# Shaping a nanobody against a bacterial alkylated DNA repair protein

The surface this nanobody covers, on a bacterial alkylated DNA repair protein, is where the end of a helix meets strands and a short loop. It has a largely hydrophobic middle, bordered by exposed backbone groups and polar or charged side chains.

Target sequence: MIEPEVTICPDYFSPQAATELYIKLRDRIEWDERISARKTACFGLPYNYSGLTYDVTPMHPILTPICDRLQQTLGFEPNSCLINYYQDGRDKMGFHSDEIDNLEDGTQIIIISLGTERKLSFRSKADYSQRLQYLLPHGSLMYMSQKTQEFWSHAIKRANVMDGRISLTFRRIVPE

Starting nanobody: EVQLVESGGGLVQAGGSLRLSCVASGITLGKSFNAWYRQPPGNERDWVATIYGDKTNYADSVKGRFTVSRDNAKNTLYLQMNSLEPEDTATYYCWDFKEQIWGQGTLVTVSS

This is the structural model for those sequences.
Amino acid sequence: MIEPEVTICPDYFSPQAATELYIKLRDRIEWDERISARKTACFGLPYNYSGLTYDVTPMHPILTPICDRLQQTLGFEPNSCLINYYQDGRDKMGFHSDEIDNLEDGTQIIIISLGTERKLSFRSKADYSQRLQYLLPHGSLMYMSQKTQEFWSHAIKRANVMDGRISLTFRRIVPE
Amino acid sequence: EVQLVESGGGLVQAGGSLRLSCVASGITLGKSFNAWYRQPPGNERDWVATIYGDKTNYADSVKGRFTVSRDNAKNTLYLQMNSLEPEDTATYYCWDFKEQIWGQGTLVTVSS
Repeated sequence: MIEPEVTICPDYFSPQAATELYIKLRDRIEWDERISARKTACFGLPYNYSGLTYDVTPMHPILTPICDRLQQTLGFEPNSCLINYYQDGRDKMGFHSDEIDNLEDGTQIIIISLGTERKLSFRSKADYSQRLQYLLPHGSLMYMSQKTQEFWSHAIKRANVMDGRISLTFRRIVPE
Repeated sequence: EVQLVESGGGLVQAGGSLRLSCVASGITLGKSFNAWYRQPPGNERDWVATIYGDKTNYADSVKGRFTVSRDNAKNTLYLQMNSLEPEDTATYYCWDFKEQIWGQGTLVTVSS
């Protein structure tokens, strides 16, 4: 795979709608703060559900309209959302690939980005010198194929920014 | 005034092909998401395919048989349907994300 199979819509939400959504999430989500690198929350079916027993958390009311819109756009309704809150440019996520074993076939991994613009860095697993970066602006939609996870790792690197970013990563998970 | 008009539906035998067209007026297609949906008789509207720029996505039931495309000069969205099956019988609708509008639909009937 010569490059990640991704699509980016930079204006999926209007700036006003994206800002309203950012403020609602920042202020109303009960954040898990046990990880020092960033704040997190998970709704719906847990990501990395395979081999573990979790309580199913209802999809948050703020997220339900987004799931409906994504279904209209891409033809599947997400049932899982992992939220990451990067309070400033010191917050990061190291190179990794998402697990795909429990994802419904034919669906994609979706990222809604809110707040300050950060870069999503990709690195080829076959050749670490092959790298690409994608800007994830305020209100943007990115979606990527499950096959991309087999060939590429991705990261959010430290950046010289003072403002926060919230990402919403949506998936369609097949329950065990 | 924004309008989407589908055409090209009709009766076809199983294994046959049809090409649907969706002509837009009042907007330029391809600056946002456009999609094809279908509504089988007595059922809900199902997603078929989405196009954004040069990127396409298909429902599993039509993947490899249907192709969505766009002609910028004609401001027209197409759906090429090959290897048609009776289960493809439906009214087919064009959709635009930016304006949140649907066309009126074109009926496709696939006989066994």

All structures and outcomes here are computed predictions, not laboratory measurements. Residues are numbered sequentially along each chain, without an antibody numbering scheme. Every change is in the nanobody, and each mutant is compared with the parent sequence, meaning the best design up to that point.

## The central patch and neighboring strands

Phe33 to Leu, together with Asn57 to Phe, greatly reduces predicted binding. In the parent sequence, Phe33 of CDR1 nestles among the target's Cys9, Tyr12, Thr73, Leu141 and Tyr143, while Asn57 of CDR2 hydrogen-bonds to target Gln108 and Tyr143. The mutant has no reliable placement. Leucine may underfill the patch, and phenylalanine cannot make those hydrogen bonds, so either could be responsible.

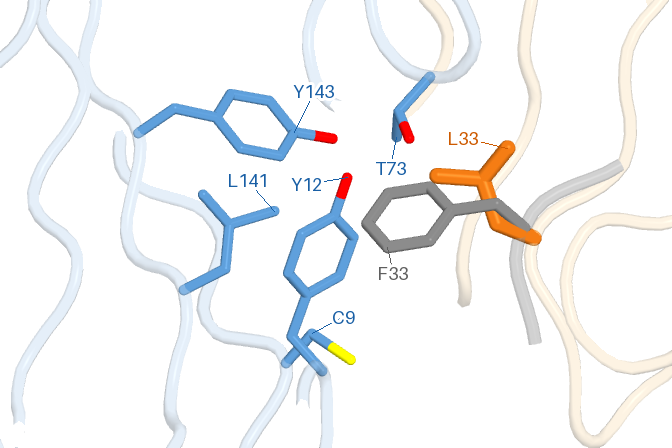
Phe33 to Leu, overlaid on the parent pose near target Cys9, Tyr12, Thr73, Leu141 and Tyr143, with the old side chain gray, the new one orange and target residues blue. The close-ups each come from a single predicted structure, whose polar contacts are dashed; some don't hold up in repeat predictions, and the text doesn't count them.

Three CDR2 changes, Thr50 to Ile, Tyr52 to Gln and Lys55 to Val, come out far behind in the prediction. Thr50 normally hydrogen-bonds to the backbone of target Thr73, Tyr52 lies against target Thr7 and Cys9, and Lys55 also rests on that threonine. The mutant gives up a hydroxyl, a ring and a long side chain at once, and its position becomes uncertain.

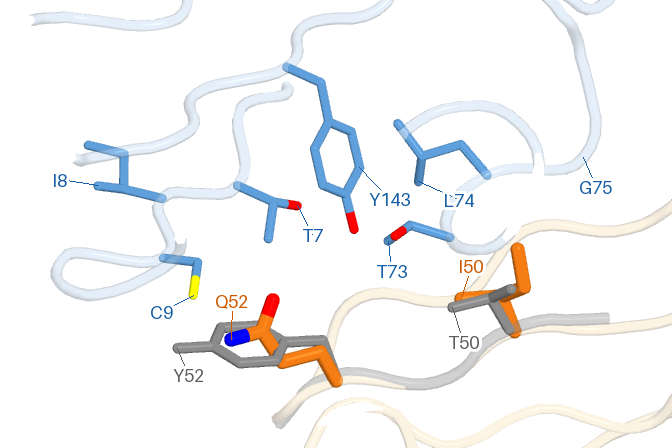
Tyr52 to Gln and Thr50 to Ile, overlaid on the parent pose beside target Thr7, Cys9 and Thr73.

Predicted binding is sharply reduced by Tyr52 to Arg, Asn57 to Asp and Phe97 to Asn. Phe97, in CDR3, ordinarily presses against the target's Tyr12 and Arg69. No convincing complex emerges, plausibly because two packing rings are gone and position 57 can no longer donate a side-chain hydrogen bond.

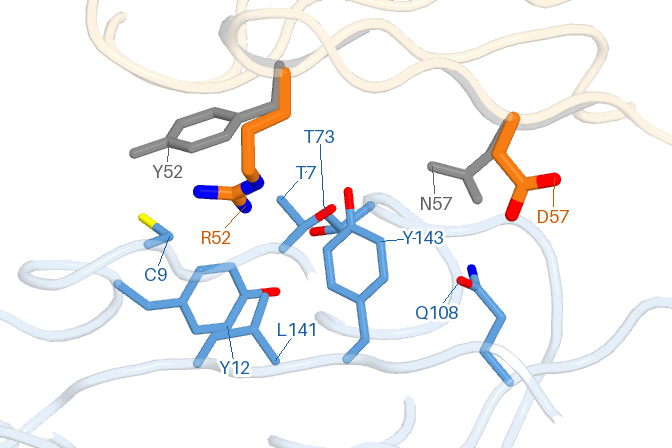
Tyr52 to Arg and Asn57 to Asp, overlaid on the parent pose near target Thr7, Cys9, Gln108 and Tyr143.

With Phe33 to Tyr and Tyr52 to Glu, the prediction puts the mutant far behind, without a dependable binding mode. The added hydroxyl may fit poorly in the central patch, or glutamate may be a poor cover for the uncharged Thr7 and Cys9 of the target.

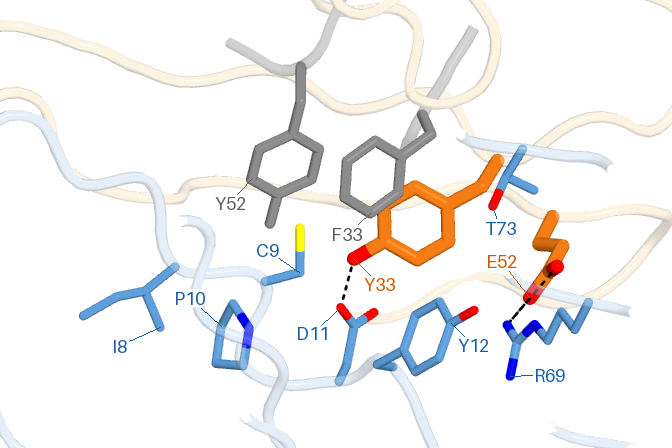
Phe33 to Tyr and Tyr52 to Glu, shown with target Cys9, Tyr12, Arg69 and Thr73.

## The helix and the surface beside it

Gln100 to Asp greatly improves predicted binding. The CDR3 glutamine only grazes target Gln72, whereas aspartate forms a salt bridge with target Arg69 on the helix. Two backbone hydrogen bonds also appear: framework Tyr37 reaches the backbone of target Gln71, and the nanobody's backbone at Phe97 engages Arg69. The charge pair probably helps seat this whole side of the nanobody. Asp100 joins the parent sequence.

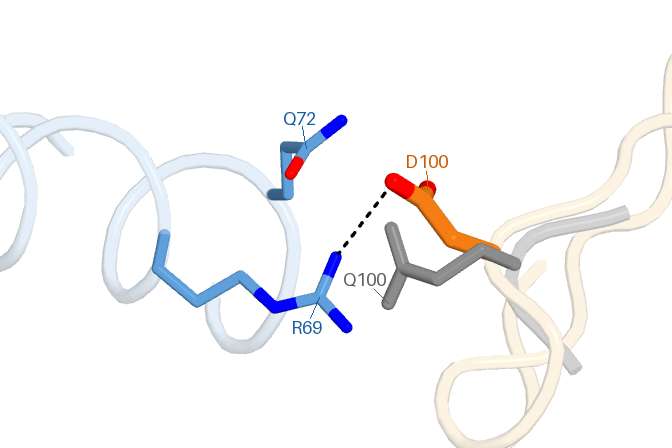
Gln100 to Asp, with target Arg69 and Gln72.

A mutant carrying Thr50 to Glu and Phe97 to Tyr falls far behind in the prediction and cannot be placed with confidence. Glutamate lacks the donor that threonine offers to the backbone of target Thr73, and tyrosine needs extra room beside target Tyr12 and Arg69. Either could unsettle the fit.

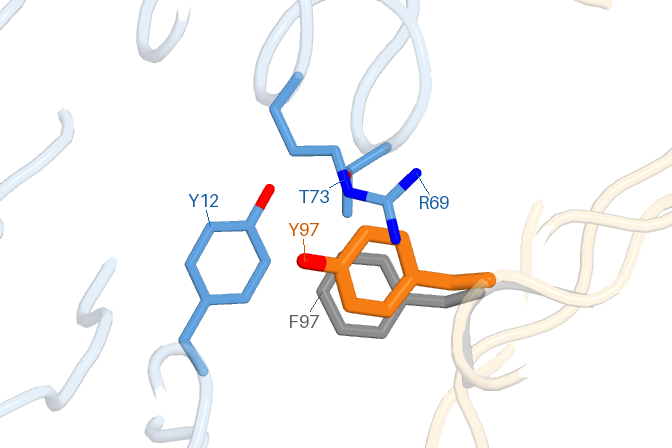
Phe97 to Tyr, overlaid on the parent pose among target Tyr12, Arg69 and Thr73.

Combining Thr50 to Ser, Tyr52 to Asn and Phe97 to Leu leaves predicted binding much reduced. Serine keeps a hydroxyl, but all three side chains shrink, and the rings facing the target's strand and helix disappear. Lost packing may be why no trustworthy pose results.

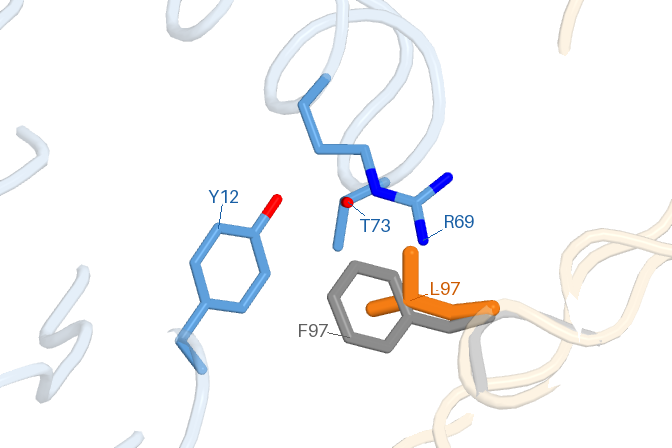
Phe97 to Leu, overlaid on the parent pose next to target Tyr12, Arg69 and Thr73.

Ser32 to Thr with Tyr52 to Asp also brings a large reduction in predicted binding, and the placement is unreliable. Ser32 only skims target Cys9, so replacing the Tyr52 ring with a short acid is the likelier cause, although the two changes are not separated.

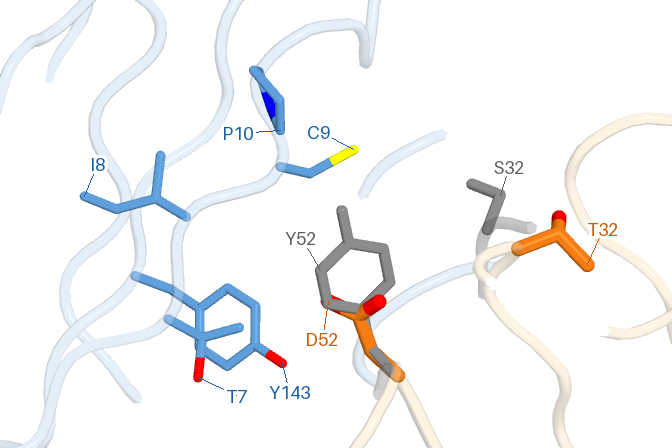
Tyr52 to Asp and Ser32 to Thr, overlaid on the parent pose along target Thr7, Ile8, Cys9 and Pro10.

Asn57 to Gln and Phe97 to His together come out ahead in the prediction. Histidine keeps a flat ring against target Tyr12 and Arg69, and hydrogen-bonds to both Arg69 and the backbone of Tyr12. The nanobody's Trp95 now packs against that arginine too.

There are costs. Gln57 gives up the hydrogen bond to target Tyr143 and makes only glancing contacts, Tyr37 loses its bond to target Gln71, and Lys55 eases off target Thr7. A ring that can both pack and hydrogen-bond is the more plausible source of the gain, but neither change is tested alone. Both are carried forward.

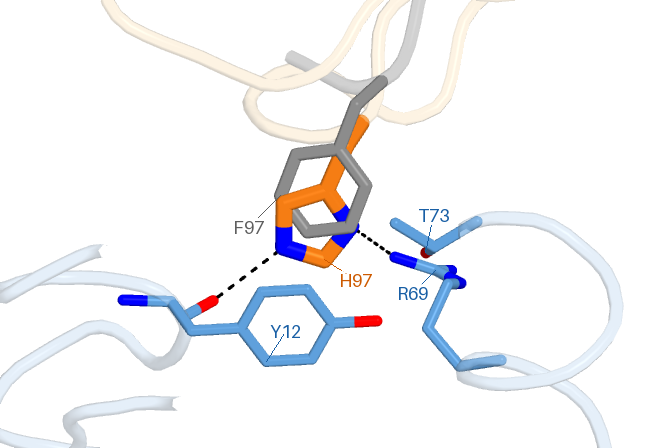
Phe97 to His, with target Tyr12, Arg69 and Thr73.

Predicted binding is reduced when Thr50 to Val is paired with Tyr52 to Phe. Each change removes a hydroxyl. Phe52 still covers target Thr7 and Cys9, but Val50 loses the hydrogen bond to the backbone of target Thr73 and hardly meets that residue. Framework Trp47 picks up a bond to the same backbone, apparently without making up the difference. The contacts point toward position 50, though they cannot clear position 52.

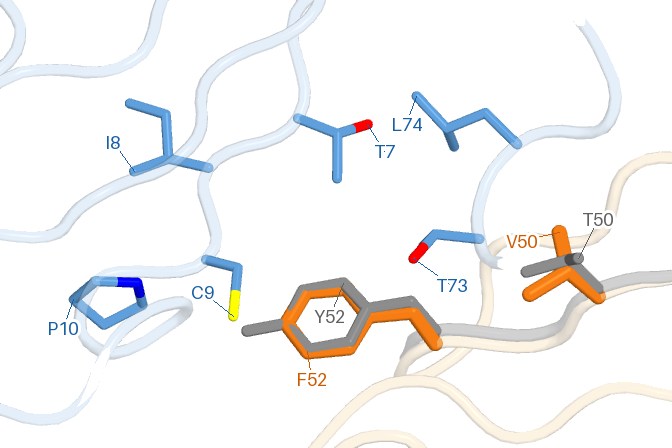
Tyr52 to Phe and Thr50 to Val, with target Thr7, Cys9, Thr73 and Leu74.

## The polar rim and the patch it surrounds

Lys31 to Gly, Lys55 to Ser and Lys98 to Arg jointly improve predicted binding. Position 31 stays at the fringe of target Asp11. Ser55 replaces a loosely touching lysine, fitting against target Thr7 and hydrogen-bonding to target Tyr143. In CDR3, Arg98 forms a salt bridge with Asp11, which Lys98 only brushed. Either new interaction could help, as could the backbone freedom of glycine. All three enter the parent sequence.

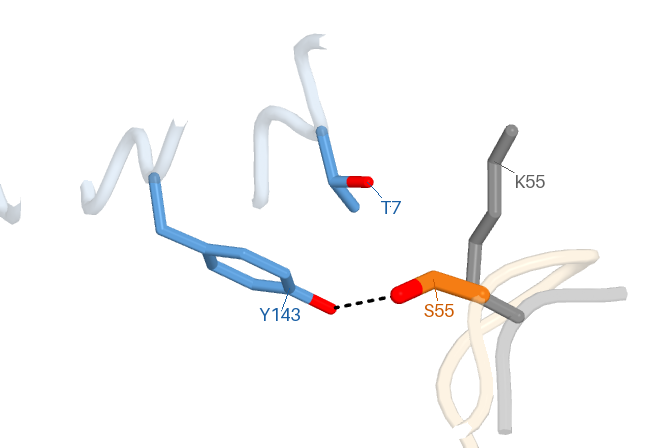
Lys55 to Ser, with target Thr7 and Tyr143.

The combination of Gly31 to Arg, Ser55 to Asp and Asp100 to Asn lands far behind in the prediction. Arg31 finds no stable partner. Asp55 keeps the hydrogen bond to target Tyr143 and leans on that residue, but leaves target Thr7. Asn100 still touches target Arg69 but cannot form the salt bridge, and the return of the bond between Tyr37 and target Gln71 does not compensate. Given the earlier effect of Asp100 alone, losing its charge is a likely contributor.

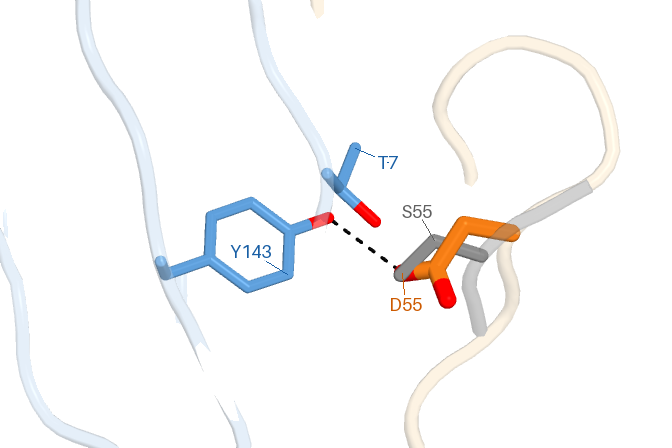
Ser55 to Asp, with target Thr7 and Tyr143.

Phe33 to Trp plus Arg98 to Tyr reduces predicted binding by a wide margin, leaving no well-defined complex. Tryptophan may be too bulky for the central patch, while tyrosine cannot pair charges with target Asp11.

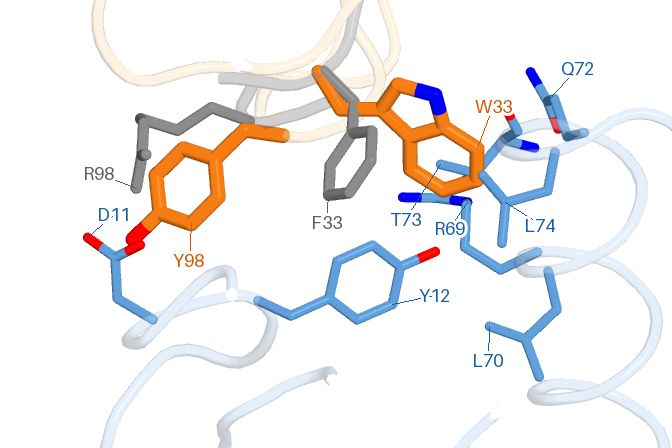
Phe33 to Trp and Arg98 to Tyr, overlaid on the parent pose near target Asp11, Tyr12, Arg69 and Thr73.

For Phe33 to Leu, His97 to Leu and Arg98 to Met, predicted binding is heavily reduced. These aliphatic replacements remove the central ring, the histidine's side-chain hydrogen bonding and the salt bridge to target Asp11. The mutant finds no secure orientation, suggesting that hydrophobicity alone cannot replace matched shape and polarity.

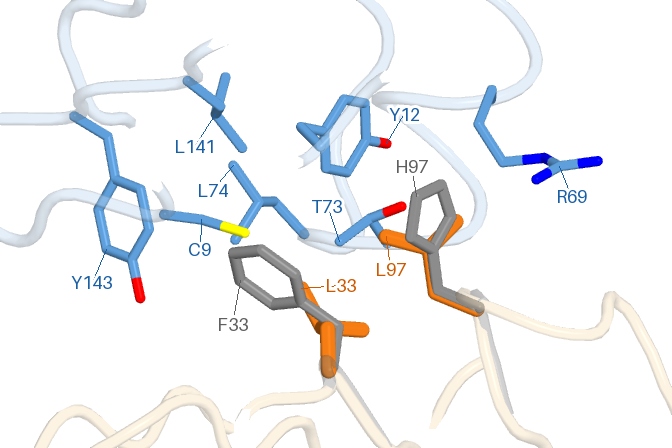
His97 to Leu and Phe33 to Leu, overlaid on the parent pose with target Cys9, Tyr12, Arg69, Leu141 and Tyr143.

Tyr52 to Arg, on its own, comes out far behind in the prediction. This single change is enough to lose a credible pose. Target Thr7 and Cys9 offer arginine no opposite charge and seem to prefer a flat ring, which fits the earlier results with Gln, Glu, Asn and Asp here, and the packing retained by Phe.

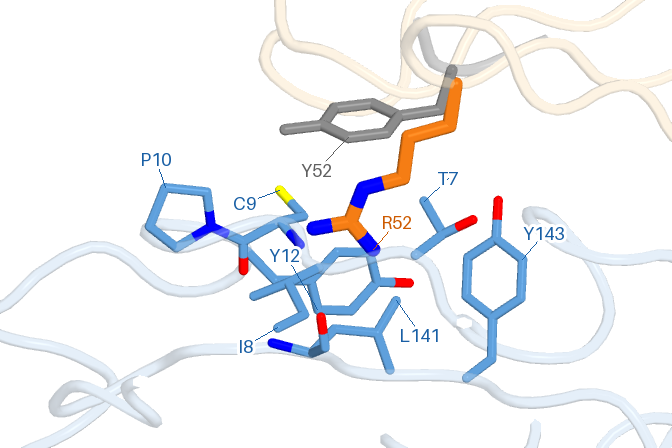
Tyr52 to Arg, overlaid on the parent pose beside target Thr7, Ile8, Cys9 and Pro10.

A large reduction in predicted binding follows Ser55 to Asn, Arg98 to Gly and Asp100 to Glu. Glycine cannot bridge to target Asp11, and the other two side chains grow, which may spoil their fit to target Tyr143 and Arg69. With the placement uncertain, glutamate cannot be judged on its own.

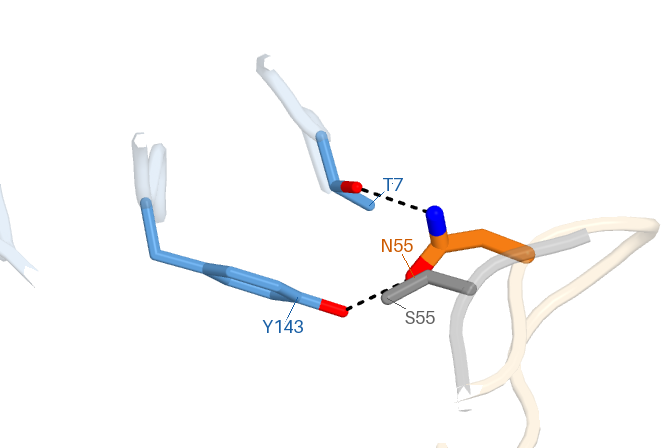
Ser55 to Asn, with target Thr7 and Tyr143.

Tyr52 to Phe, Arg98 to Asp and Asp100 to Val put the mutant far behind in the prediction, again with no reliable arrangement. Phenylalanine preserved its packing earlier, so suspicion falls mainly on CDR3. Asp98 would bring a like charge toward target Asp11, and Val100 offers no charge to target Arg69.

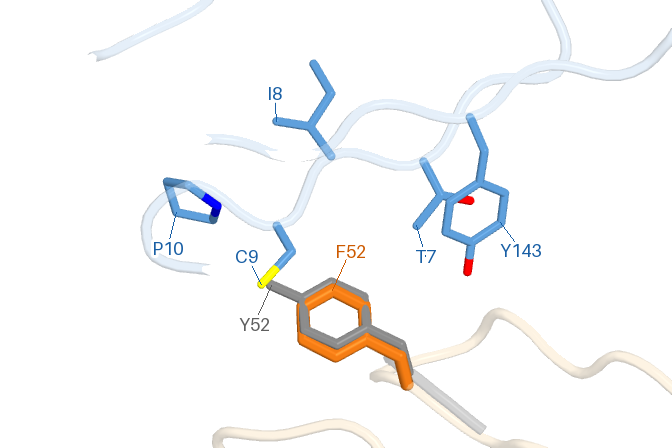
Tyr52 to Phe, with target Thr7, Cys9, Pro10 and Tyr143.

Arg98 to Lys leaves predicted binding essentially unchanged, and the parent sequence keeps arginine. Lysine now makes the salt bridge to target Asp11 as well, so either positive side chain seems to serve. This suggests that the gain from replacing the three lysines owes more to Gly31, Ser55 or both than to arginine itself.

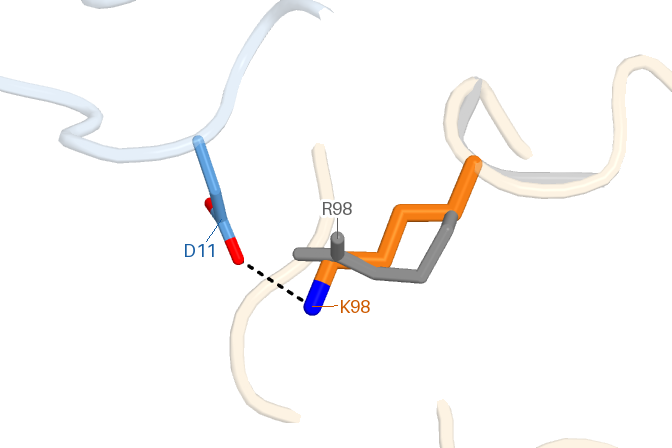
Arg98 to Lys, with target Asp11.

## The whole interface

The best design carries Lys31 to Gly, Lys55 to Ser, Asn57 to Gln, Phe97 to His, Lys98 to Arg and Gln100 to Asp. Its predicted binding is greatly improved over the start, and its interface is modelled with confidence.

Best sequence: EVQLVESGGGLVQAGGSLRLSCVASGITLGGSFNAWYRQPPGNERDWVATIYGDSTQYADSVKGRFTVSRDNAKNTLYLQMNSLEPEDTATYYCWDHREDIWGQGTLVTVSS

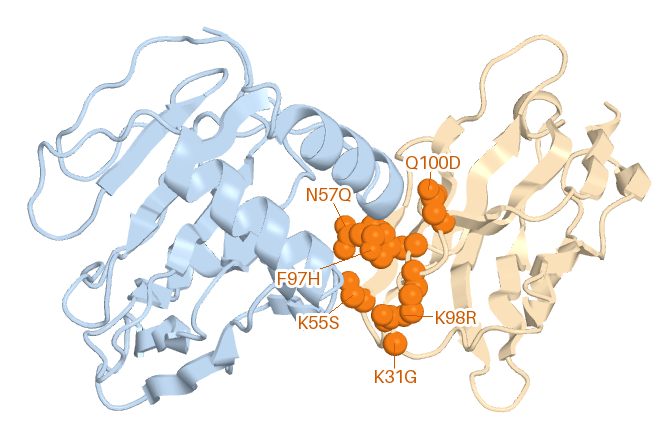
The whole final complex, with the target pale blue, the nanobody pale orange and side chains that differ from the start as orange spheres.

The predictions favor an aromatic center: Phe33 in the target's hydrophobic patch and Tyr52 across its Thr7 and Cys9. Nanobody Tyr37, Trp47, Trp95 and Trp102 support the interface along the helix and its end, though none is varied here.

Around that center, they favor compact hydrogen-bonding side chains: Thr50 for the backbone of target Thr73, Ser55 for target Tyr143, and His97 as a polar ring against target Tyr12 and Arg69. The rim calls for complementary charges, with Asp100 facing target Arg69 and arginine or lysine at 98 facing target Asp11.

The predictions argue against losing the ring at 52, resizing Phe33, dropping the hydroxyl at 50, or removing either CDR3 charge. Asp100 and the cost of arginine at 52 have the firmest support, because each is tested alone. Most other preferences are inferred from changes made together.